Nanobody substitutions against a Nosematidae Brix domain-containing protein

The nanobody covered a mixed surface on its target, a Brix domain-containing protein from Nosematidae: largely hydrophobic strands, a helix bearing charged side chains, and mostly polar loops. All structures and binding effects described here were model predictions, and experiments might show otherwise.

Target sequence: MTVLILSSRGSSSQTRYLIKDICKFIKCEEESKYDIKQNIRALVDLVDLHKCESIIYFETTKRNERVWFGLRHGISIKFNVLNLYTMKNLKFAVNCFKDCGHVLMFSGDFDKIDFLVSIKKVFTEVFKSNEIKDRALCFYWLDDKIWIRNYVIDGNDMKEIGPRLVLEVDKILENCFSGSVLYSKKVEDARNKYQESINHKL

Starting nanobody: EVQLLESGGGEVQPGGSLRLSCAASGFTVSTNDMHWYRQAPGKQREWVSTIYDDGSTLYAESVKGRFTISRDNAKNTLYLQMSSLRAEDTAVYYCARFEFDRPPKAVWGQGTLVTVKP

Predicted starting complex, target first:
Amino acid sequence: MTVLILSSRGSSSQTRYLIKDICKFIKCEEESKYDIKQNIRALVDLVDLHKCESIIYFETTKRNERVWFGLRHGISIKFNVLNLYTMKNLKFAVNCFKDCGHVLMFSGDFDKIDFLVSIKKVFTEVFKSNEIKDRALCFYWLDDKIWIRNYVIDGNDMKEIGPRLVLEVDKILENCFSGSVLYSKKVEDARNKYQESINHKL
Amino acid sequence: EVQLLESGGGEVQPGGSLRLSCAASGFTVSTNDMHWYRQAPGKQREWVSTIYDDGSTLYAESVKGRFTISRDNAKNTLYLQMSSLRAEDTAVYYCARFEFDRPPKAVWGQGTLVTVKP
């Protein structure tokens, strides 16, 4: 499976370094000369043009760092990027990702919470590897955020390598950049706030 | 006290077969991803095969079509059926489970030696 990966016009150098890091451990088609219009649905046409099955799209504005993960024939997920560190930022030794492979590991919450089950399916398709060599790509659910960490197997231990990401779920759409909203953090937060007000009256 | 204990290694002629076992305690094999690795003398440990908790399997290209990973949930045991063995399959074979933690931990058995005589 090949993943289309790109960023919005004016993306930061950190975002571009991260894209290069990601392409070291998954099979990517990088789009670098496309002038992205405001209509996000145009990205579906790019996925088809490149004959990819999924997409990672980094959307950078002055106030917000966001990333979309989408399956061409499935759901799409919008995240707020709360933190990112590239391999260059973390001063990890340059290592060879040639012929690398990794196991995917998820905290148990990704099997228990409905919206995380959906996210696990998307991350599994986007990040899956045909071989598991000496790498682990780990997805932690901590403080209502998704923490992404990379590790190399070193004898009996695992040693962290880059990159790192911290993501906050914003919303999940039924289709690739379209369709009904299956999950919204804003709606969920409003529901929780209402529930708390009712509980205090008891 | 998660423990893994490999057995079933030995000497075999080229083209022969062996079945490796990995008895697990302290956790349930059927609800975990389980792996086989091997380490030839003077080389790094290399991945051989994986069985995921949903029962799907992956194989290294060098063993595909010759090795079969499986499990027996009643015995809490992981297996590696090896056939059409070659000299380059000579190694100590390890079963592994990666514990989810921060950072994750690899749990290995002591290994079982497979020798394919030339």

Numbering runs sequentially along each chain rather than by an antibody scheme. All substitutions were in the binder, and each mutant was compared with the parent sequence, meaning the best design up to that point.

1. H35G/F98E changed a CDR1 histidine that grazed target V103 and a CDR3 phenylalanine that lay against target V103, M105, I153 and M158. Following these substitutions, predicted binding was greatly reduced. No reliable pose emerged. Placing a charge in a hydrophobic patch was a plausible cause, although the two substitutions were not separated.

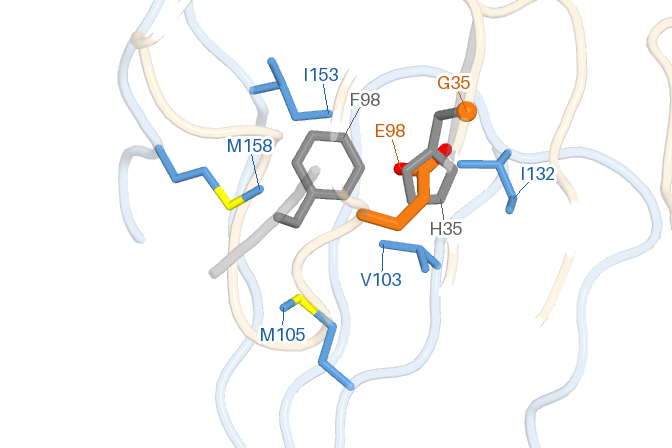
H35G/F98E laid onto the parent's pose near target V103, M105, I132, I153 and M158, with old side chains gray, new ones orange and target residues blue. Throughout, dashed lines are the polar contacts of just the one model drawn; some don't hold up in repeat predictions, and the text doesn't count them.

2. F98A, on its own, cut the ring that met target V103, M105, I153 and M158 down to a methyl group. All told, this mutant was predicted to bind far more weakly. It could not be placed with confidence, suggesting that losing the ring was damaging even without an added charge.

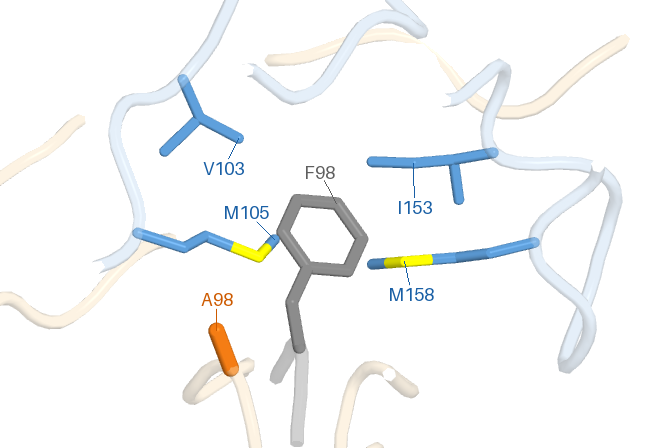
F98A beside target V103, M105, I153 and M158.

3. F100T replaced a CDR3 ring that contacted target M105, F106, S107, F139 and Y140. Afterward, the binder showed a computed gain in affinity, and F100T was carried forward. Threonine kept all of those contacts except F139 and hydrogen-bonded to the backbone of target F106. A small polar side chain may have suited this stretch of accessible backbone.

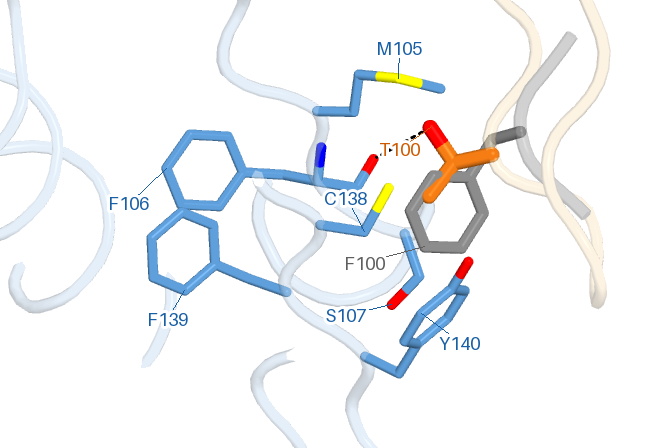
F100T with target M105, F106, S107, F139 and Y140.

4. D33F/D53Y exchanged two aspartates, in CDR1 and CDR2, that only brushed target L104 and K120, respectively. The pair was predicted to stabilize binding, and both entered the parent sequence. Binder F33 settled against target L104 and F106, and Y53 against target K120 and T124, while neighboring Y52 gained target T124 and K128. The added buried surface probably outweighed the losses, which included the hydrogen bond from binder T100. Neither substitution could be credited alone.

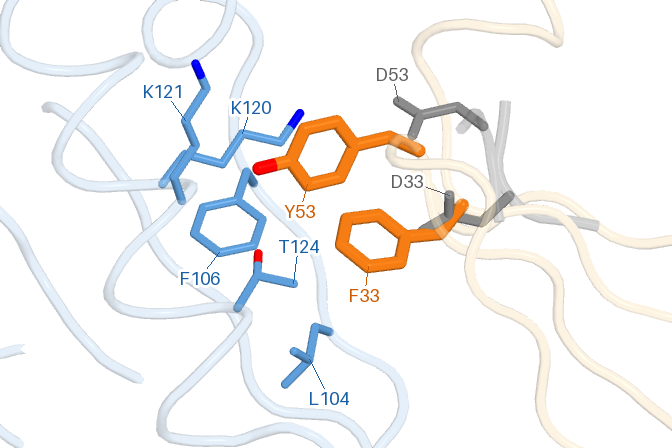
D33F/D53Y with target L104, F106, K120 and T124.

5. K105T removed a CDR3 lysine that made only glancing contact with target N156 and M158. Carrying it, the modelled complex appeared much less stable than that of the parent sequence. Threonine still grazed target M158, and the contacts did not explain so large a loss.

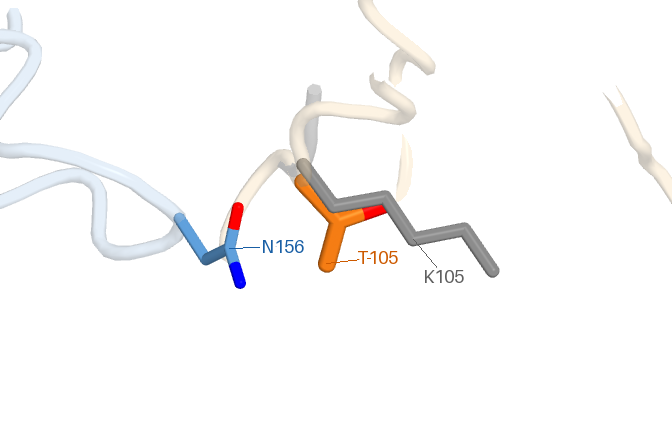
K105T near target N156.

6. H35K altered the CDR1 histidine, which by now rested on target V103. Following the substitution, predicted binding fell sharply. No dependable pose was found. A flexible, charged side chain was probably a poor replacement for a compact ring beside this hydrophobic residue.

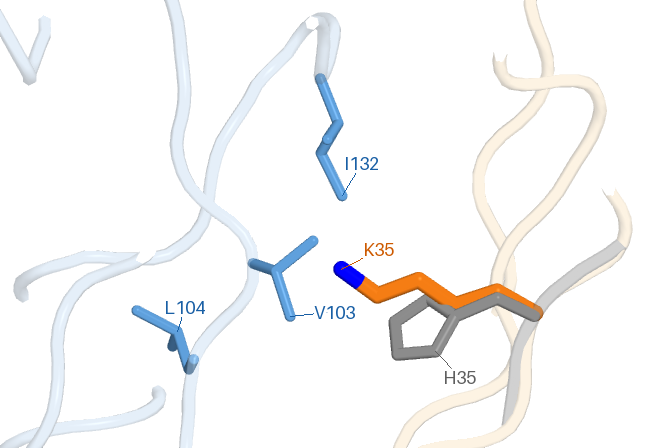
H35K laid onto the parent's pose near target V103, L104 and I132.

7. S56R lengthened a CDR2 residue that scarcely reached target K128. Overall, the mutant was predicted to bind more strongly, and S56R was kept. Arginine formed a salt bridge with target E125 on the helix, which apparently outweighed its closeness to the positive charge of target K128.

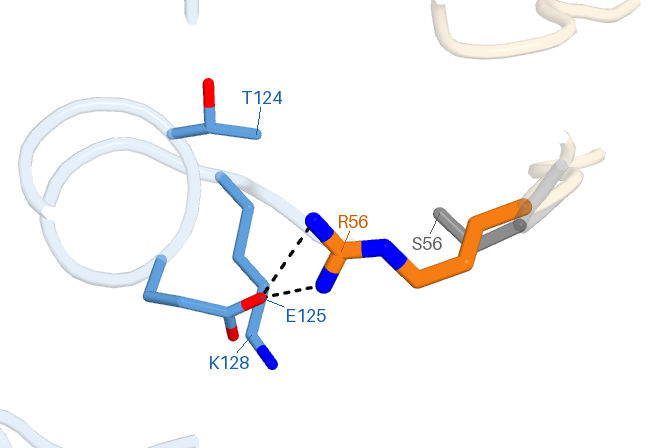
S56R with target T124, E125 and K128.

8. F98N put an amide in place of the ring lying on target V103, M105, I153 and M158. After this change, the binder showed a large loss in computed affinity. Its position on the target became uncertain, consistent with this patch needing a large nonpolar partner.

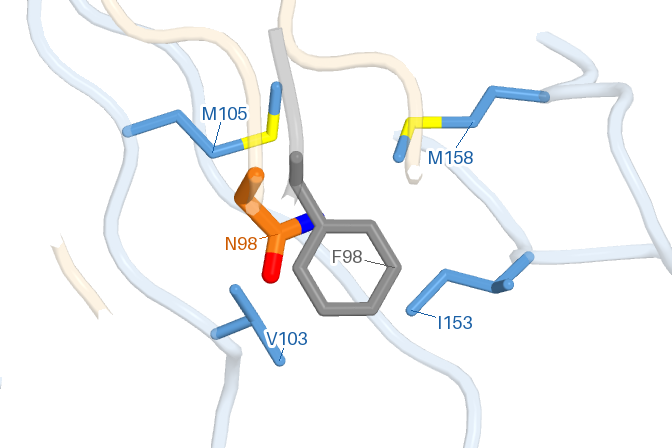
F98N laid onto the parent's pose among target V103, M105, I153 and M158.

9. A106V enlarged a CDR3 alanine that touched target N156 and shared a backbone-to-backbone hydrogen bond with it. The predicted effect on binding was about neutral, and the parent sequence was retained. Valine only skimmed target M158, and binder W108 lost its contacts with target G155 and N156. New contacts may have compensated: binder T50 met target I132, and binder Y52 hydrogen-bonded to the backbone of target S129.

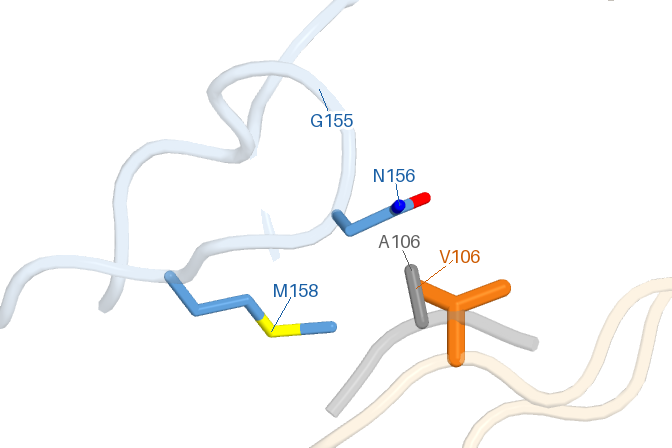
A106V beside target G155, N156 and M158.

10. T100R replaced the threonine seated against target M105, F106, S107 and Y140. With it, the modelled complex appeared far less stable. Arginine made a salt bridge to target D111 but kept only S107 of the earlier partners, and binder W108 came away from target G155 and N156. The ion pair seemingly could not repay the lost close fit.

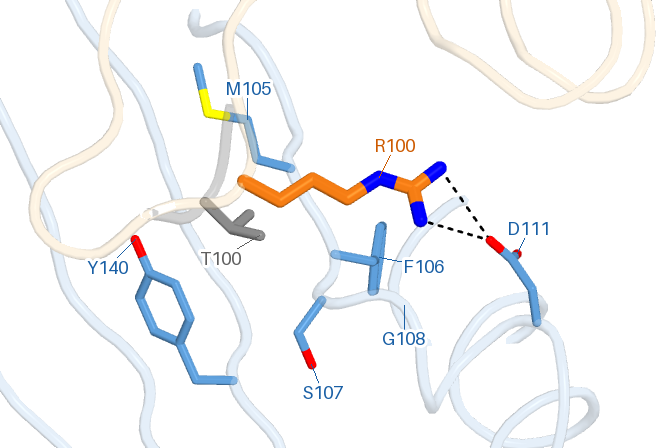
T100R with target M105, F106, S107, D111 and Y140.

11. A106H introduced a ring at the alanine whose backbone paired with target N156. Following this substitution, computed binding was severely reduced. No trustworthy pose remained. Since valine had been tolerated, the site may have had room for modest growth but not for histidine.

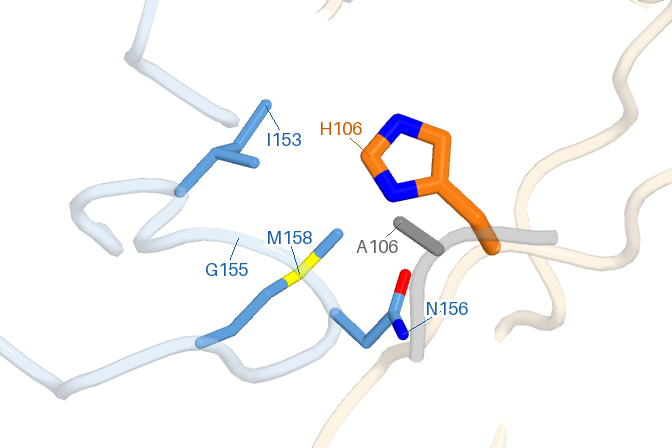
A106H near target I153, G155, N156 and M158.

12. F33L swapped the CDR1 ring on target L104 and F106 for an aliphatic side chain. All told, the mutant was expected to bind much more weakly. Leucine held target L104 but lost F106, and binder W108 lost target G155 and N156. Hydrophobicity alone seemed insufficient without the ring's reach and flat face.

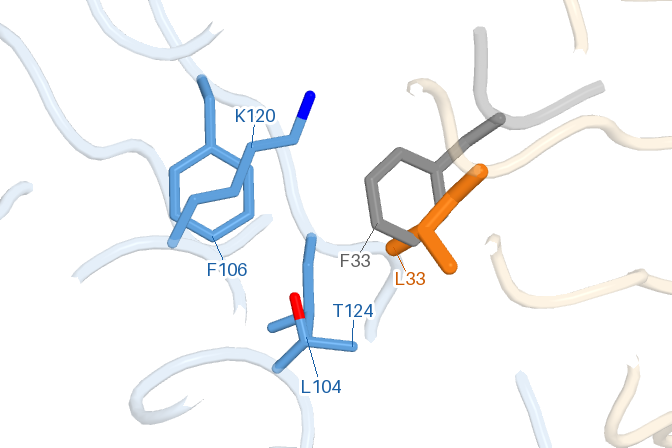
F33L with target L104, F106, K120 and T124.

13. F98A was repeated in the current parent sequence, where the ring still covered target V103, M105, I153 and M158. Afterward, the binder showed a steep drop in predicted affinity. Again it had no reliable pose, so the intervening gains had apparently not made this ring dispensable.

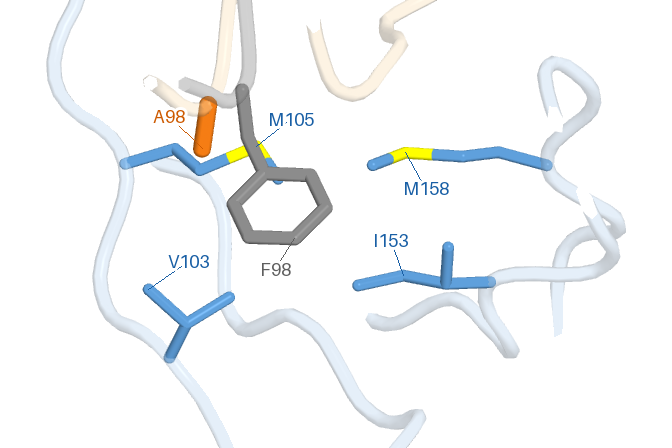
F98A among target V103, M105, I153 and M158.

14. F33Y/R102M added a hydroxyl to the ring on target L104 and F106 and replaced a CDR3 arginine lying along target Y140 and L142. The pair was predicted to be strongly destabilizing for binding. Methionine kept both of arginine's partners, but Y33 lost target F106, and binder Y52 and Y53 lost contacts with the target, including T124. The hydroxyl may have shifted the aromatic cluster, though removing the arginine's charge could also have mattered.

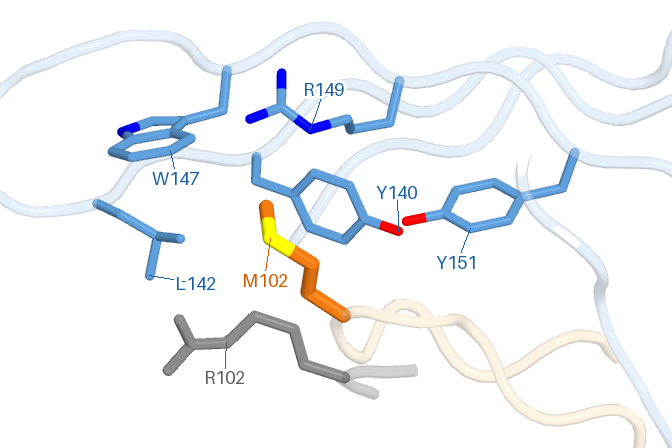
R102M with target Y140, L142, W147, R149 and Y151.

15. Y53D/L58S changed two CDR2 residues, a tyrosine against target K120 and T124 and a leucine that lightly touched target S129 and I132. Carrying both, the modelled complex appeared less stable. Aspartate formed a salt bridge with target K120 but sat near the like charge of target D111, while serine made no lasting contact. Lost ring packing and charge repulsion were plausible causes, but the share due to L58S was unresolved.

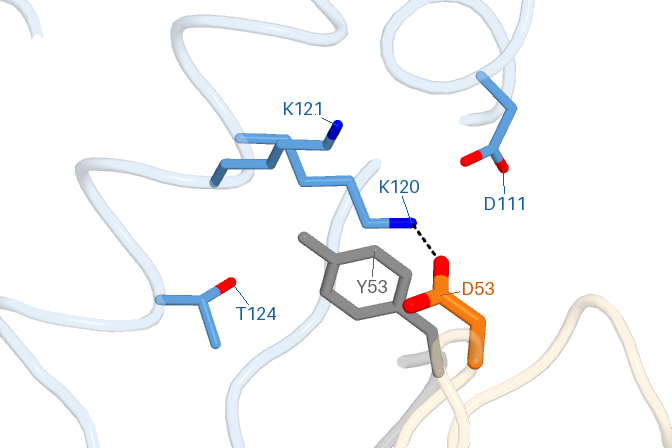
Y53D near target D111, K120, K121 and T124.

16. P104M replaced a CDR3 proline resting on target Y151 and M158. Following the change, predicted binding was greatly reduced. Methionine kept those partners and added target M105, C138 and Y140, yet binder D101 lost its backbone hydrogen bond to target Y140, and binder R102 also left that tyrosine. Proline may have held the loop in a shape worth more than the extra contacts.

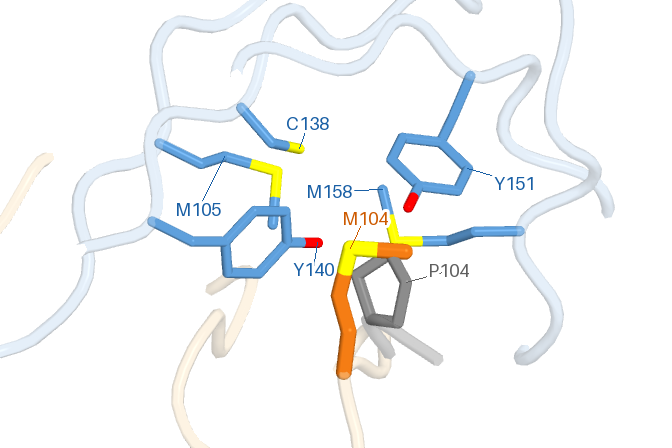
P104M with target M105, C138, Y140, Y151 and M158.

17. T100F restored the original ring where threonine contacted target M105, F106, S107 and Y140. Overall, this mutant was predicted to bind far more weakly. Phenylalanine added target F139, but binder D101 and R102 both lost their hold on target Y140. Bulk here probably displaced the adjoining part of CDR3.

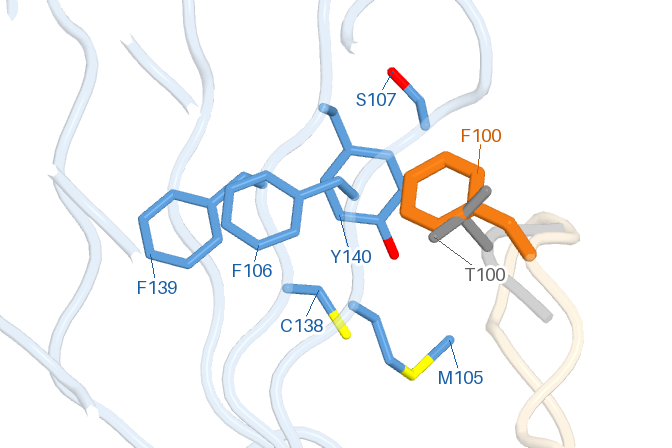
T100F beside target M105, F106, S107, F139 and Y140.

The best design overall was mutant 7, which carried D33F/D53Y/S56R/F100T. It was predicted to bind far better than the starting nanobody, and its interface was modelled with confidence.

Final nanobody: EVQLLESGGGEVQPGGSLRLSCAASGFTVSTNFMHWYRQAPGKQREWVSTIYYDGRTLYAESVKGRFTISRDNAKNTLYLQMSSLRAEDTAVYYCARFETDRPPKAVWGQGTLVTVKP

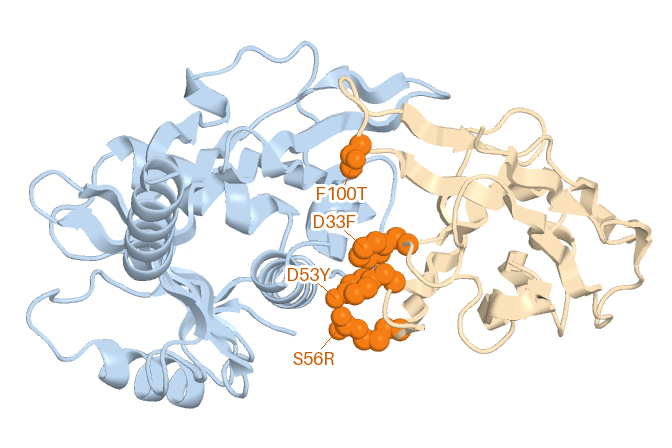
The whole final complex, with the target pale blue, the binder pale orange and the side chains of D33F/D53Y/S56R/F100T as orange spheres.

Against this target, the predictions favored aromatic rings on the hydrophobic strands: binder F98 over target V103, M105, I153 and M158, binder F33 across target L104 and F106, and binder H35 beside target V103. At the helix, they favored binder R56 paired with target E125 and, on evidence from double substitutions only, binder Y53 against target K120 and T124. Elsewhere in CDR3 they favored compact residues, with threonine at 100, proline at 104 and alanine or valine at 106. Binder K105 was also preferred to threonine, for unclear reasons. They disfavored small or polar residues at binder position 98, lysine at 35, leucine at 33 and large side chains at 100, 104 or 106, even where these brought a salt bridge or touched more of the target.